# Reading an interface: a nanobody against bacterial ribosomal protein bS20

The target is the small ribosomal subunit protein bS20 from Bacteria, a helical protein that binds ribosomal RNA. Its sequence, which may be one domain of the whole protein, is: MDRHAQQFKRERQDKKRRERNIAAMSKLRSAVKNVLASSKQDEAEKLYKDAVSIIDKAAGKGLIKKNTAARRKSRITRHLNSLA

The site lies on two helical stretches. One carries Gln41, Asp42, Glu45, Lys46, Tyr48 and Lys49, so acidic and basic side chains sit close together. The other runs from Lys73 to Leu80 and Asn81, with Ala84 in a loop just beyond.

The binder is a nanobody, a single antibody domain that reaches its target mainly through three loops, CDR1 to CDR3. Its residues are numbered sequentially along the chain. The starting sequence is: QVQLVESGGGSVQAGGSLRLSCAASGSTSRLRVMGWFRQAPGKEREGVAALLTGAGTTYYANSVKGRFTVSLDNAKNTVYLQMNSLKPEDTALYYCAAVVRVVLDGYLEGNYQYWGQGTQVTVSA

Modelled complex:
Amino acid sequence: MDRHAQQFKRERQDKKRRERNIAAMSKLRSAVKNVLASSKQDEAEKLYKDAVSIIDKAAGKGLIKKNTAARRKSRITRHLNSLA
Amino acid sequence: QVQLVESGGGSVQAGGSLRLSCAASGSTSRLRVMGWFRQAPGKEREGVAALLTGAGTTYYANSVKGRFTVSLDNAKNTVYLQMNSLKPEDTALYYCAAVVRVVLDGYLEGNYQYWGQGTQVTVSA
């Protein structure tokens, strides 16, 4: 087996993984931003559920640490409570 | 100053359905989350479902997803738990709970301020 072909394949897979992680972090930041930008309680609740799901999935994959996930969820939870 | 009263419990054969009701009275306008919990004999009480009162956004424990539906009737201040495809492991005392703030984990009983007395659900094989 060609060592250079194996190394090249590994480098392609690493690049794809980094690109997926970048997209996942962008999605997470957008979900949090959308909650924080919302001012209507009904809209905010739906955005909140989506954001919590995205944050939890990211933490489960190791994309963010558990403490980071907790801080993000706490911030959007406080936002929902401020709309009451 | 909020009172919760559950009803609709009973005995049913596996595969059957039951609908639980939780009527809320008192200072109910400030309630932000209503949830259902259950406690089987010899086990700790666990969260089953939760609902945000603004838009009626719902959350379910994995063990009941697709079988249970939580809903809210704002006019009657009543939350429902429709339980379909019941299994013997669903046998438990079911509690309604409520709190005046959105909580990070709607399945943690310590986050809830108000509790009903519970209604028994028994599912036979």
């Amino acid at each position: 087996m060609d060592r250079h072909a194996q190394q090249f394949k590994r480098e392609r897979q690493d690049k794809k993984r980094r690109e997926r992680n970048i997209a996942a972090m962008s999605k997470l930041r957008s979900a949090v931003k959308n909650v924080l930008a919302s001012s209507k309680q009904d809209e905010a609740e739906k955005l909140y559920k989506d954001a919590v799901s995205i944050i939890d999935k990211a933490a489960g994959k190791g994309l963010i640490k558990k403490n980071t996930a907790a801080r993000r969820k706490s911030r959007i939870t406080r936002h929902l409570n401020s709309l009451a | 100053q909020v009172q919760l009263v559950e009803s609709g419990g009973g005995s049913v054969q596996a595969g059957g359905s039951l609908r639980l009701s939780c009527a809320a009275s008192g200072s109910t306008s400030r309630l932000r989350v209503m949830g259902w919990f259950r406690q089987a004999p010899g086990k700790e009480r666990e969260g089953v479902a939760a609902l945000l009162t603004g838009a009626g956004t719902t959350y379910y424990a994995n063990s009941v997803k697709g079988r249970f539906t939580v809903s809210l009737d704002n006019a009657k201040n009543t939350v429902y738990l429709q339980m379909n495809s019941l299994k013997p492991e669903d046998t438990a005392l079911y509690y309604c709970a409520a709190v005046v703030r959105v909580v990070l984990d709607g399945y943690l009983e310590g986050n809830y301020q108000y509790w009903g007395q519970g209604t028994q659900v028994t599912v036979s094989a």

In the starting model, CDR2 lay along the first stretch. Leu52 and Ala55 packed against the target's Glu45, Ala55 also touched Asp42 and Lys46, and Thr57 hydrogen-bonded to Glu45 beside Lys49. In CDR3, Val102 sat against Tyr48 and Leu80, and Leu104 against Lys73.

Structures and binding effects alike were computed, by a model that predicts structures and scores their interfaces; nothing here was measured. Each round tested one or more swaps on the baseline, the best design so far.

## 1. Arg32Leu + Leu52Tyr

This round joined a CDR1 swap, Arg32Leu, to a CDR2 swap, Leu52Tyr. Together they were predicted to impair binding, and the baseline stayed. Arg32 had only grazed the target's Gln41, Leu80, Asn81 and Ala84, while Leu52 packed on Glu45. The model found no dependable placement for the variant, so its new contacts are unknown. Losing arginine's charge beside polar neighbors may have contributed, but the two swaps cannot be separated.

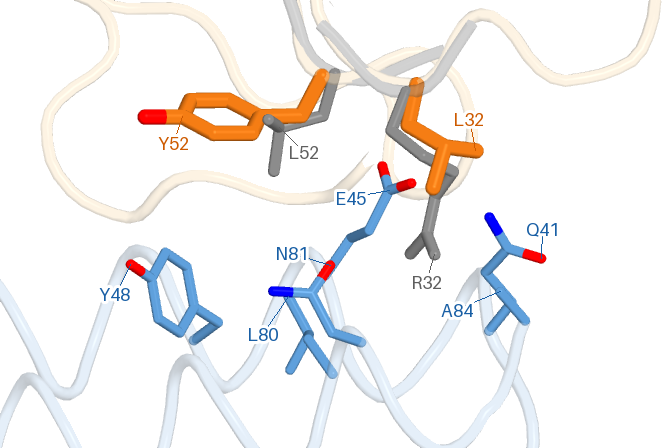
Arg32Leu and Leu52Tyr laid onto the earlier design's pose, with the old side chains in gray, the new ones in orange and target residues including Gln41, Glu45 and Leu80 in blue. The close-ups each come from a single predicted structure, whose polar contacts are dashed; a bond that most other predictions lack is treated as absent in the text.

## 2. Thr57Lys

Thr57Lys, a single swap in CDR2, was expected to hurt binding, so the baseline was kept. Thr57 had hydrogen-bonded to the target's Glu45 and packed on its Lys49. No trustworthy pose emerged for Lys57. A likely reason for the loss is charge: the swap put a second positive side chain near Lys49.

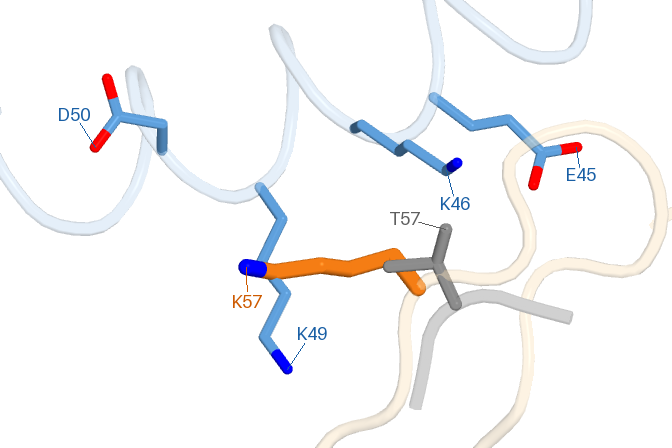
Thr57Lys laid onto the earlier design's pose, near the target's Glu45, Lys46, Lys49 and Asp50.

## 3. Leu52Ile

Leu52Ile exchanged one greasy side chain for another of the same size. It was nonetheless predicted to impair binding, and the baseline did not change. Leu52 had packed on the target's Glu45; where Ile52 would sit was left uncertain. Since the two residues match in size and polarity, the difference may come from shape, though the contacts cannot confirm that.

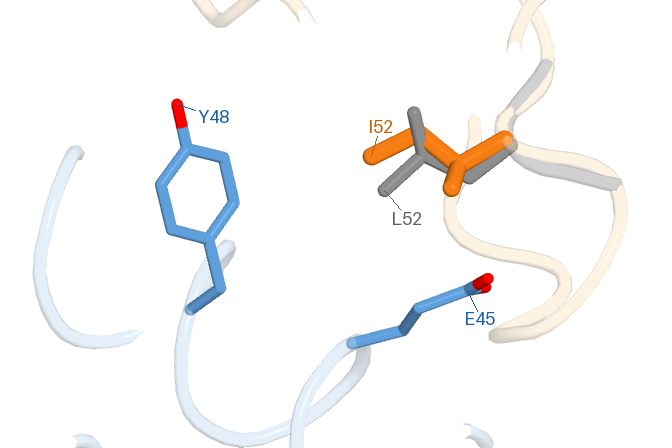
Leu52Ile laid onto the earlier design's pose, beside the target's Glu45 and Tyr48.

## 4. Ala55Ser

Ala55Ser added one hydroxyl group in the middle of CDR2. It was predicted to improve binding and became the new baseline. Ser55 kept everything Ala55 had, namely packing on the target's Asp42, Glu45 and Lys46 and a backbone hydrogen bond to Glu45, and added a side-chain hydrogen bond to Glu45. Nearby, Arg32 now packed on Gln41 and formed a salt bridge with Glu45, while Thr57 lost its hydrogen bond to Glu45. The small polar side chain probably helped by meeting an acidic partner without needing more room.

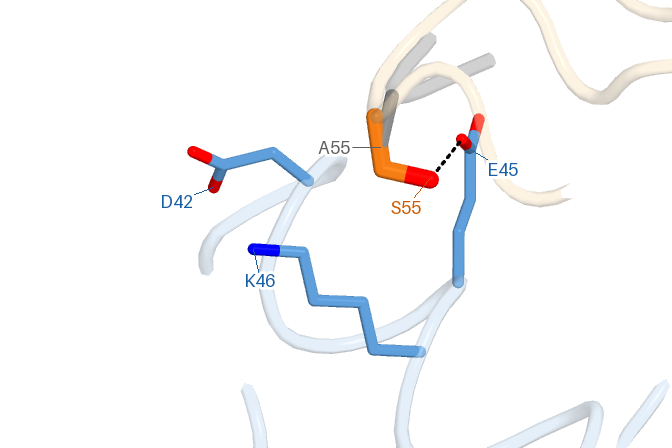
Ala55Ser beside the target's Asp42, Glu45 and Lys46.

## 5. Thr57Arg

Thr57Arg brought a long, positively charged side chain to position 57. It was expected to hurt binding badly, and the baseline stood. By now Thr57 only packed on the target's Lys49. The model could not place the arginine variant with confidence. As with lysine in round 2, repulsion between like charges near Lys49 is a reasonable suspicion.

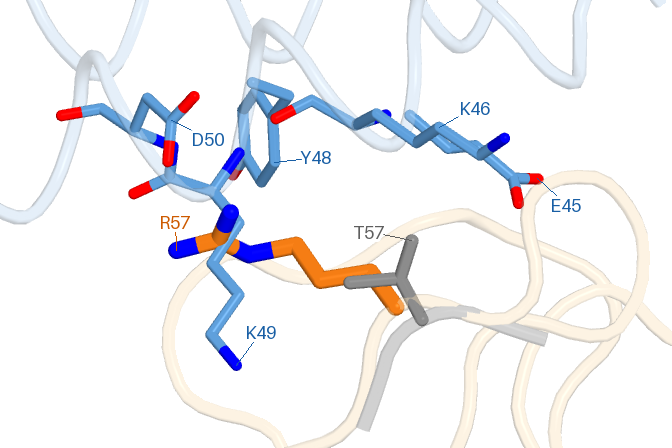
Thr57Arg laid onto the earlier design's pose, near the target's Glu45, Lys46, Tyr48, Lys49 and Asp50.

## 6. Gly54Ser + Val102Phe + Leu104Phe

This round changed Gly54Ser in CDR2 along with Val102Phe and Leu104Phe in CDR3. The trio was predicted to impair binding strongly, so none was carried forward. Gly54 had given a backbone hydrogen bond to the target's Glu45; Val102 had packed on Tyr48 and Leu80 and made a backbone hydrogen bond to Asn81; Leu104 had packed on Lys73. None of the replacements had a reliable position. Two bulky phenylalanines may have been too much for the space, but no single swap can be blamed.

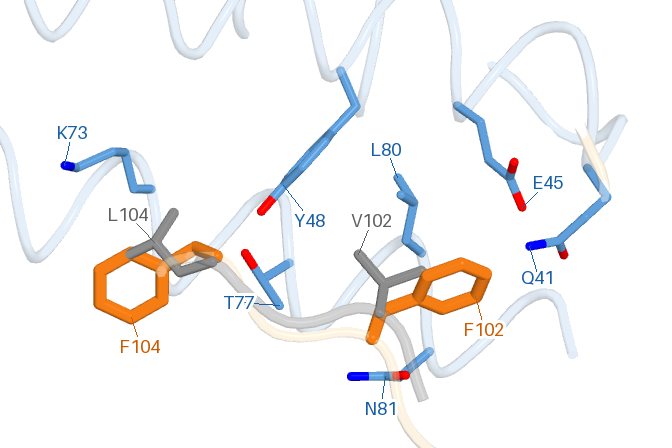
Val102Phe and Leu104Phe near the target's Tyr48, Lys73, Leu80 and Asn81.

## 7. Arg32Thr + Leu52Tyr + Ser55Asn

Three swaps were made together: Arg32Thr, Leu52Tyr and Ser55Asn. Predicted binding dropped sharply, and the baseline remained. All three original residues touched the target's Glu45: Arg32 through a salt bridge, Leu52 by packing, and Ser55 by packing and hydrogen bonds. The variant's own contacts could not be resolved. Losing the positive charge opposite Glu45 probably mattered, though the round does not isolate it.

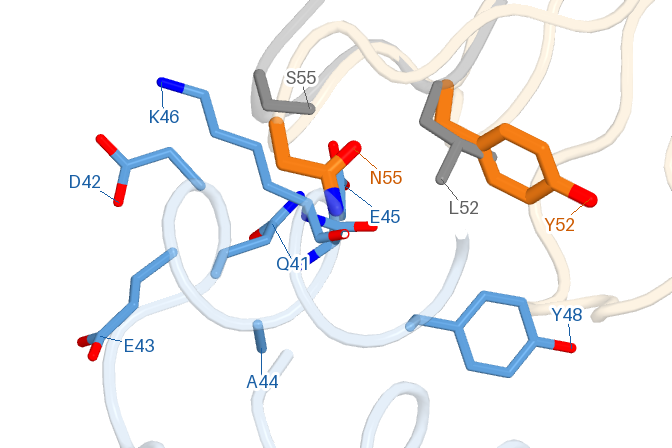
Ser55Asn and Leu52Tyr laid onto the earlier design's pose, around the target's Asp42, Glu45 and Lys46.

## 8. Ser55Asn + Leu104Pro

Ser55Asn was tried again, this time with Leu104Pro in CDR3. The pair was expected to hurt binding badly and was dropped. Ser55 had packed on the target's Asp42, Glu45 and Lys46 and hydrogen-bonded to Glu45; Leu104 had packed on Lys73. Again the model offered no firm placement. Asparagine is polar like serine but larger, which may matter in a crowded spot; how much proline added is unknown.

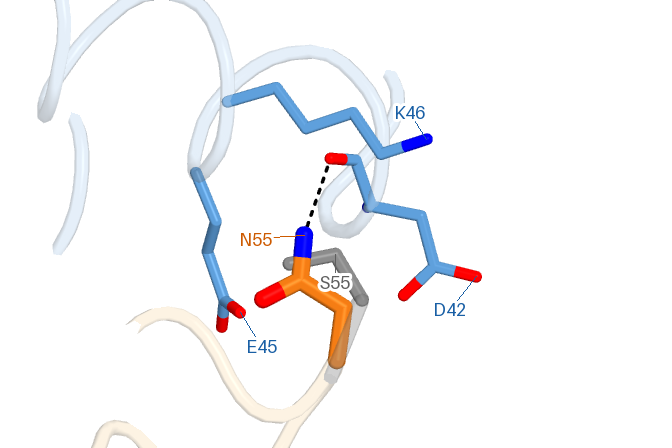
Ser55Asn beside the target's Asp42, Glu45 and Lys46.

## 9. Leu52Arg

Leu52Arg put a positive charge where a greasy side chain had packed on the target's Glu45. It was predicted to impair binding strongly, leaving the baseline in place. On charge alone, arginine near glutamate looks attractive, so this result is instructive. With no confident position for Arg52, the contacts do not explain it; perhaps this spot needs a nonpolar side chain more than a charged one.

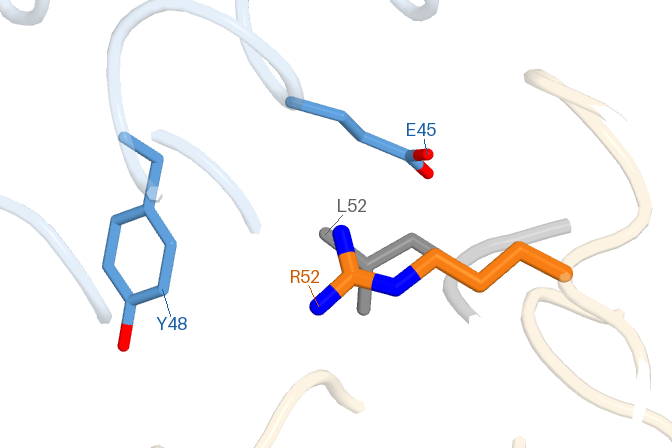
Leu52Arg near the target's Glu45 and Tyr48.

## 10. Ser55Tyr

Ser55Tyr kept a hydroxyl group at position 55 but set it on a large aromatic ring. Binding was expected to suffer greatly, and Ser55 was retained. Serine had packed on the target's Asp42, Glu45 and Lys46 and hydrogen-bonded to Glu45, whereas the tyrosine variant had no settled pose. Size is the likeliest problem, since having a hydroxyl was evidently not enough.

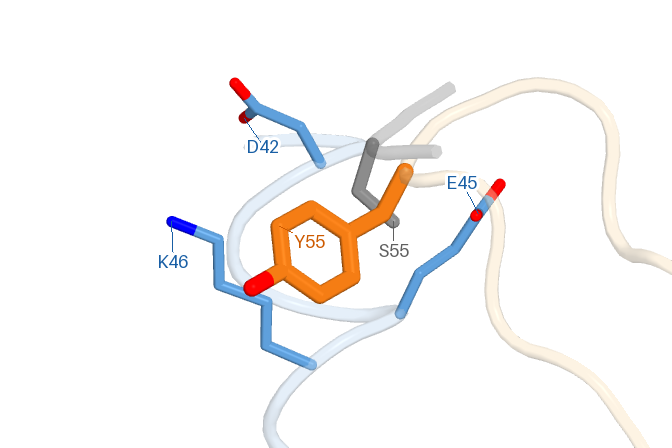
Ser55Tyr beside the target's Asp42, Glu45 and Lys46.

## 11. Arg32Thr

Arg32Thr, part of round 7, was now tested alone. It was predicted to impair binding strongly, so the baseline kept its arginine. Arg32 had packed on the target's Gln41 and formed a salt bridge with Glu45. Thr32's contacts could not be pinned down, but a short, neutral side chain cannot replace that salt bridge, which probably accounts for much of the loss.

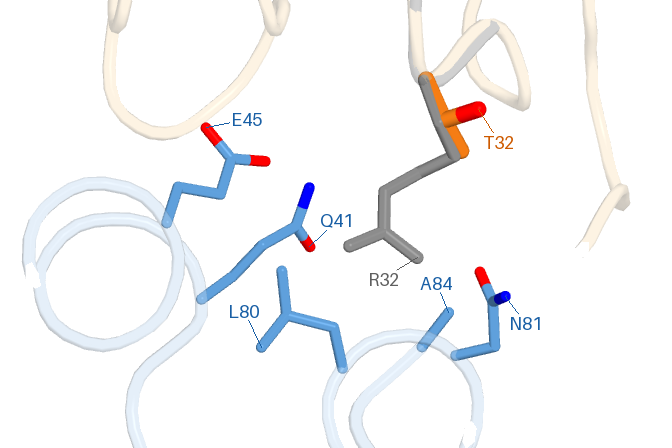
Arg32Thr laid onto the earlier design's pose, near the target's Gln41, Glu45, Leu80, Asn81 and Ala84.

## 12. Leu52Ile + Val103Ile

Leu52Ile returned, paired with Val103Ile in CDR3. The pair was expected to hurt binding badly and went no further. Leu52 had packed on the target's Glu45, while Val103 had only brushed Tyr48. The model gave no dependable view of either isoleucine. Leu52Ile had already looked unfavorable alone on an earlier baseline, so it may have contributed here; the effect of Val103Ile remains unknown.

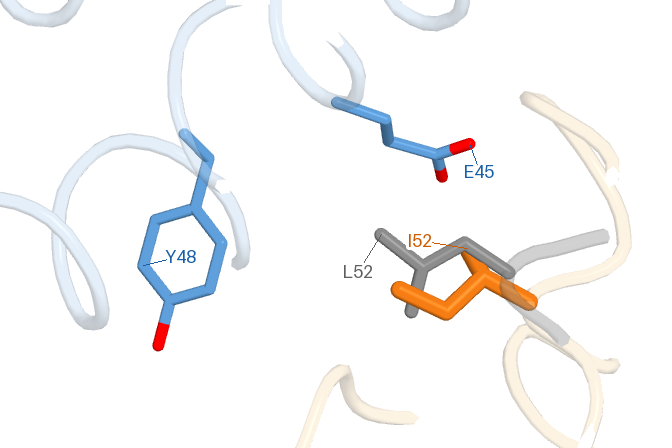
Leu52Ile near the target's Glu45 and Tyr48.

## 13. Gly54Lys + Thr57Val

This round gave CDR2 a charged side chain with Gly54Lys and a greasy one with Thr57Val. Together they were predicted to improve binding greatly, and both entered the baseline. Gly54 had offered only its backbone hydrogen bond to the target's Glu45. Lys54 kept that bond and also packed on Gln41, Asp42 and Glu45. Val57 touched Lys46 as well as Lys49, where Thr57 had touched Lys49 alone. Lysine's positive charge suits the acidic Asp42 and Glu45, a plausible source of the gain, but the two swaps were never separated.

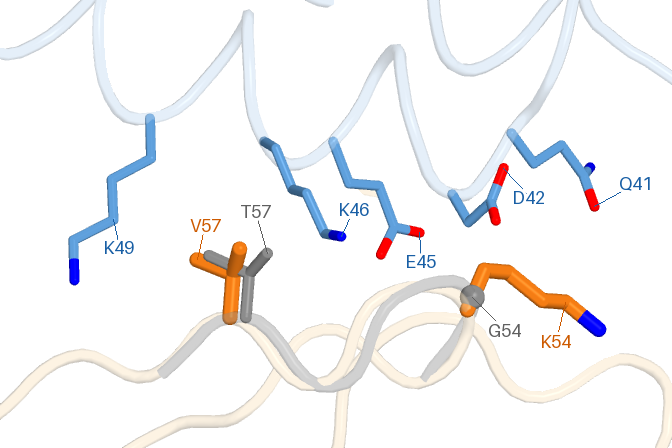
Gly54Lys and Thr57Val near the target's Gln41, Asp42, Glu45, Lys46 and Lys49.

## 14. Gly106Val

Gly106Val altered a CDR3 residue set back from the interface. It was predicted to improve binding and was carried forward. Neither Gly106 nor Val106 made a steady contact with the target, so the contacts do not explain the gain. An indirect effect on the loop is possible, but nothing here demonstrates one.

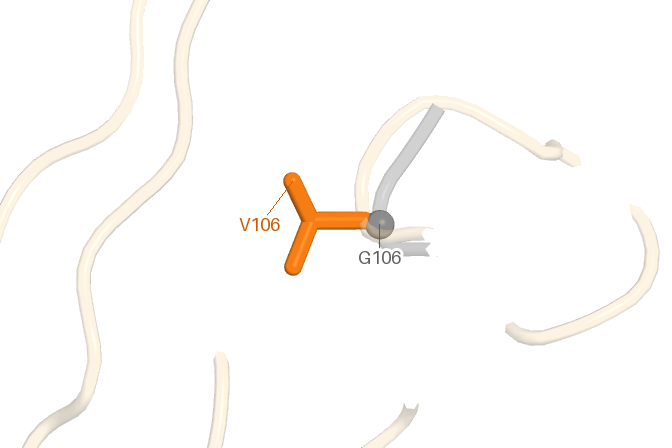
Gly106Val in CDR3, with no target residue close enough to be drawn.

## 15. Ser55Gly + Leu104Tyr

Ser55Gly removed a side chain from CDR2 while Leu104Tyr enlarged one in CDR3. The combination was expected to hurt binding badly, and the baseline was unchanged. Gly55 kept the backbone hydrogen bond to the target's Glu45 but lost serine's side-chain bond and its packing on Asp42, Glu45 and Lys46. Tyr104 still packed on Val52 and Lys73 and gained a backbone hydrogen bond to Tyr48. Elsewhere, Val57 began to pack on Glu45 as Lys54 stopped doing so. The visible losses center on position 55, where glycine has no side chain to offer, though the pairing leaves some doubt.

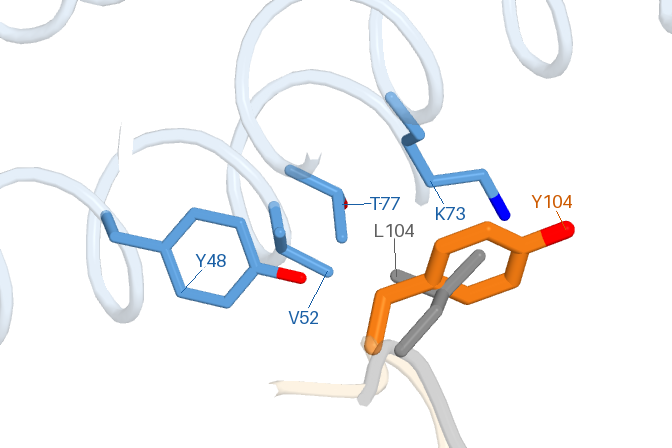
Leu104Tyr near the target's Tyr48, Val52, Lys73 and Thr77.

## 16. Arg32Tyr + Leu52Arg

Arg32Tyr took a positive charge out of CDR1, and Leu52Arg put one into CDR2. The pair was predicted to impair binding strongly and was set aside. The baseline's Arg32 had packed on the target's Gln41 and bridged to Glu45, on which Leu52 also packed. The variant's pose was too uncertain to read. The result suggests that a positive charge at position 52 does not make up for losing one at 32.

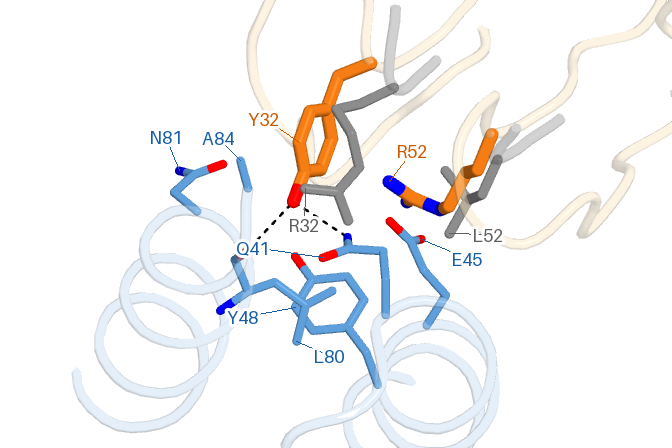
Arg32Tyr and Leu52Arg near the target's Gln41, Glu45, Tyr48 and Leu80.

## 17. Arg32Gln

Arg32Gln kept a fairly long polar side chain but removed its charge. Binding was expected to weaken greatly, so Arg32 stayed. Gln32 did form a hydrogen bond to the target's Gln41, but the salt bridge to Glu45 was gone, as was Lys54's backbone hydrogen bond to Glu45. The missing charge is the simplest explanation.

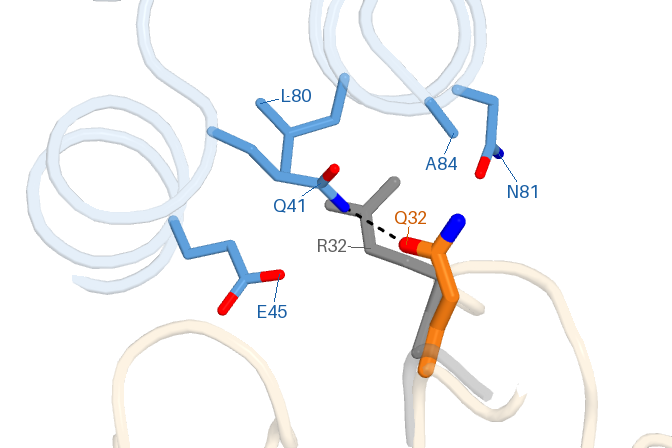
Arg32Gln near the target's Gln41, Glu45, Leu80, Asn81 and Ala84.

## 18. Val57Tyr

Val57Tyr replaced a compact greasy side chain with a large aromatic one. It was predicted to impair binding strongly, and the baseline held. Tyr57 packed on the target's Lys46 and Lys49 just as Val57 had; the only recorded loss was Leu104's packing on the target's Val52. That seems slight for so large an effect, so the contacts explain it only in part. Tyrosine's extra bulk may have disturbed the fit.

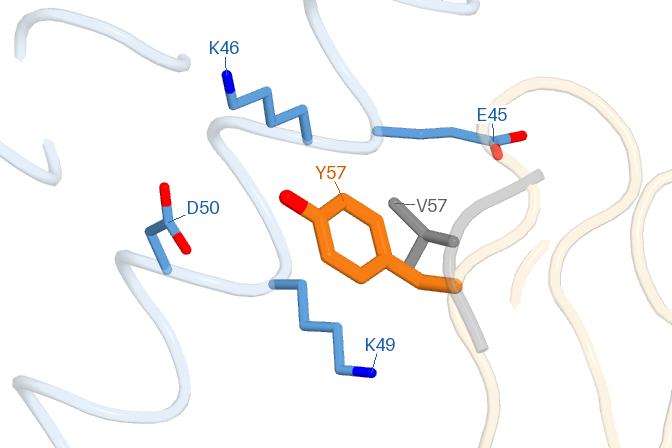
Val57Tyr near the target's Glu45, Lys46, Lys49 and Asp50.

## 19. Thr58Gln + Val102Tyr + Leu104Trp

This round combined Thr58Gln in CDR2 with Val102Tyr and Leu104Trp in CDR3. The trio was predicted to improve binding and became the baseline. Gln58 kept threonine's backbone hydrogen bond to the target's Lys49. Tyr102 gave up packing on Tyr48 but kept Leu80 and the backbone bond to Asn81, packed on Asn81 and Glu45, and hydrogen-bonded to Glu45. Trp104 held Val52 and Lys73, added Ser74, and gained a backbone hydrogen bond to Tyr48, as did Val103. Val57 moved from Lys46 to Glu45, and Arg32 lost its salt bridge. The larger aromatic surface in CDR3 may have outweighed that loss, but no swap earns sole credit.

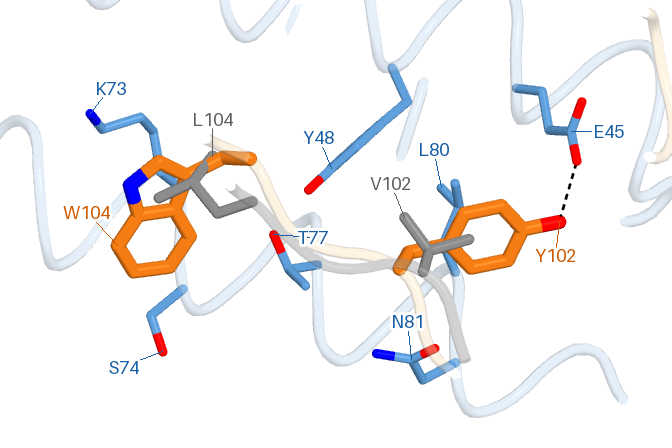
Val102Tyr and Leu104Trp near the target's Glu45, Tyr48, Lys73, Ser74, Leu80 and Asn81.

## The final design

The design from round 19 was the best overall, with predicted binding far better than the start's and a confidently modelled interface. Its sequence is: QVQLVESGGGSVQAGGSLRLSCAASGSTSRLRVMGWFRQAPGKEREGVAALLTKSGVQYYANSVKGRFTVSLDNAKNTVYLQMNSLKPEDTALYYCAAVVRYVWDVYLEGNYQYWGQGTQVTVSA

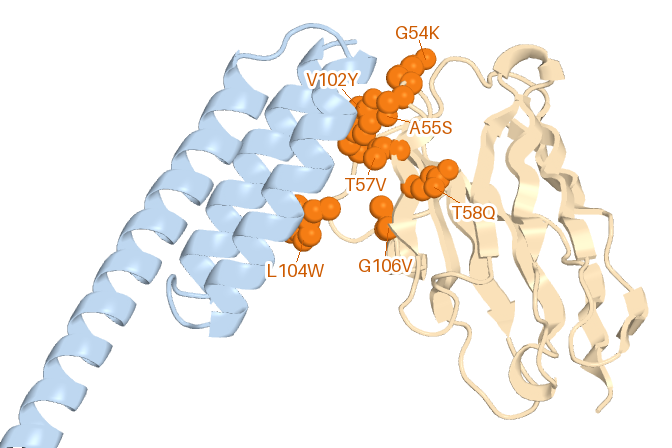
The whole final complex, with the target in pale blue, the binder in pale orange and the side chains that differ from the start shown as orange spheres.

## What this target wants from a binder

The predictions favor a CDR2 built around the target's Glu45. Position 55 needs a small polar side chain: serine beat alanine and tyrosine in single swaps, while asparagine and glycine fared badly only in combinations. Position 52 favors leucine; isoleucine and arginine each looked worse alone, and tyrosine failed only in company. Lysine at 54 suits the acidic patch of Asp42 and Glu45, though it arrived together with Val57.

Position 57, near Lys46 and Lys49, favors something compact and uncharged. Lysine, arginine and tyrosine there were all predicted to hurt when tested singly. Positive charge therefore seems useful at 54 but harmful at 57, only a few residues away.

In CDR3, the predictions favor tyrosine at 102 and tryptophan at 104, reaching the target's second helical stretch. Both came with Gln58, whose own share is unknown. Aromatic residues are no general recipe here, because combinations with phenylalanine at both positions, or with tyrosine at 104, did badly. Val106 helped without touching the target, for reasons still unclear.

Arg32 deserves care. Replacing it with threonine or glutamine was predicted to be costly while it bridged to Glu45, but that bridge is absent from the final model, so its present importance is untested. Overall, the predictions advise against bulk at 55, positive charge at 52 or 57, and casual changes to the residues gathered around Glu45.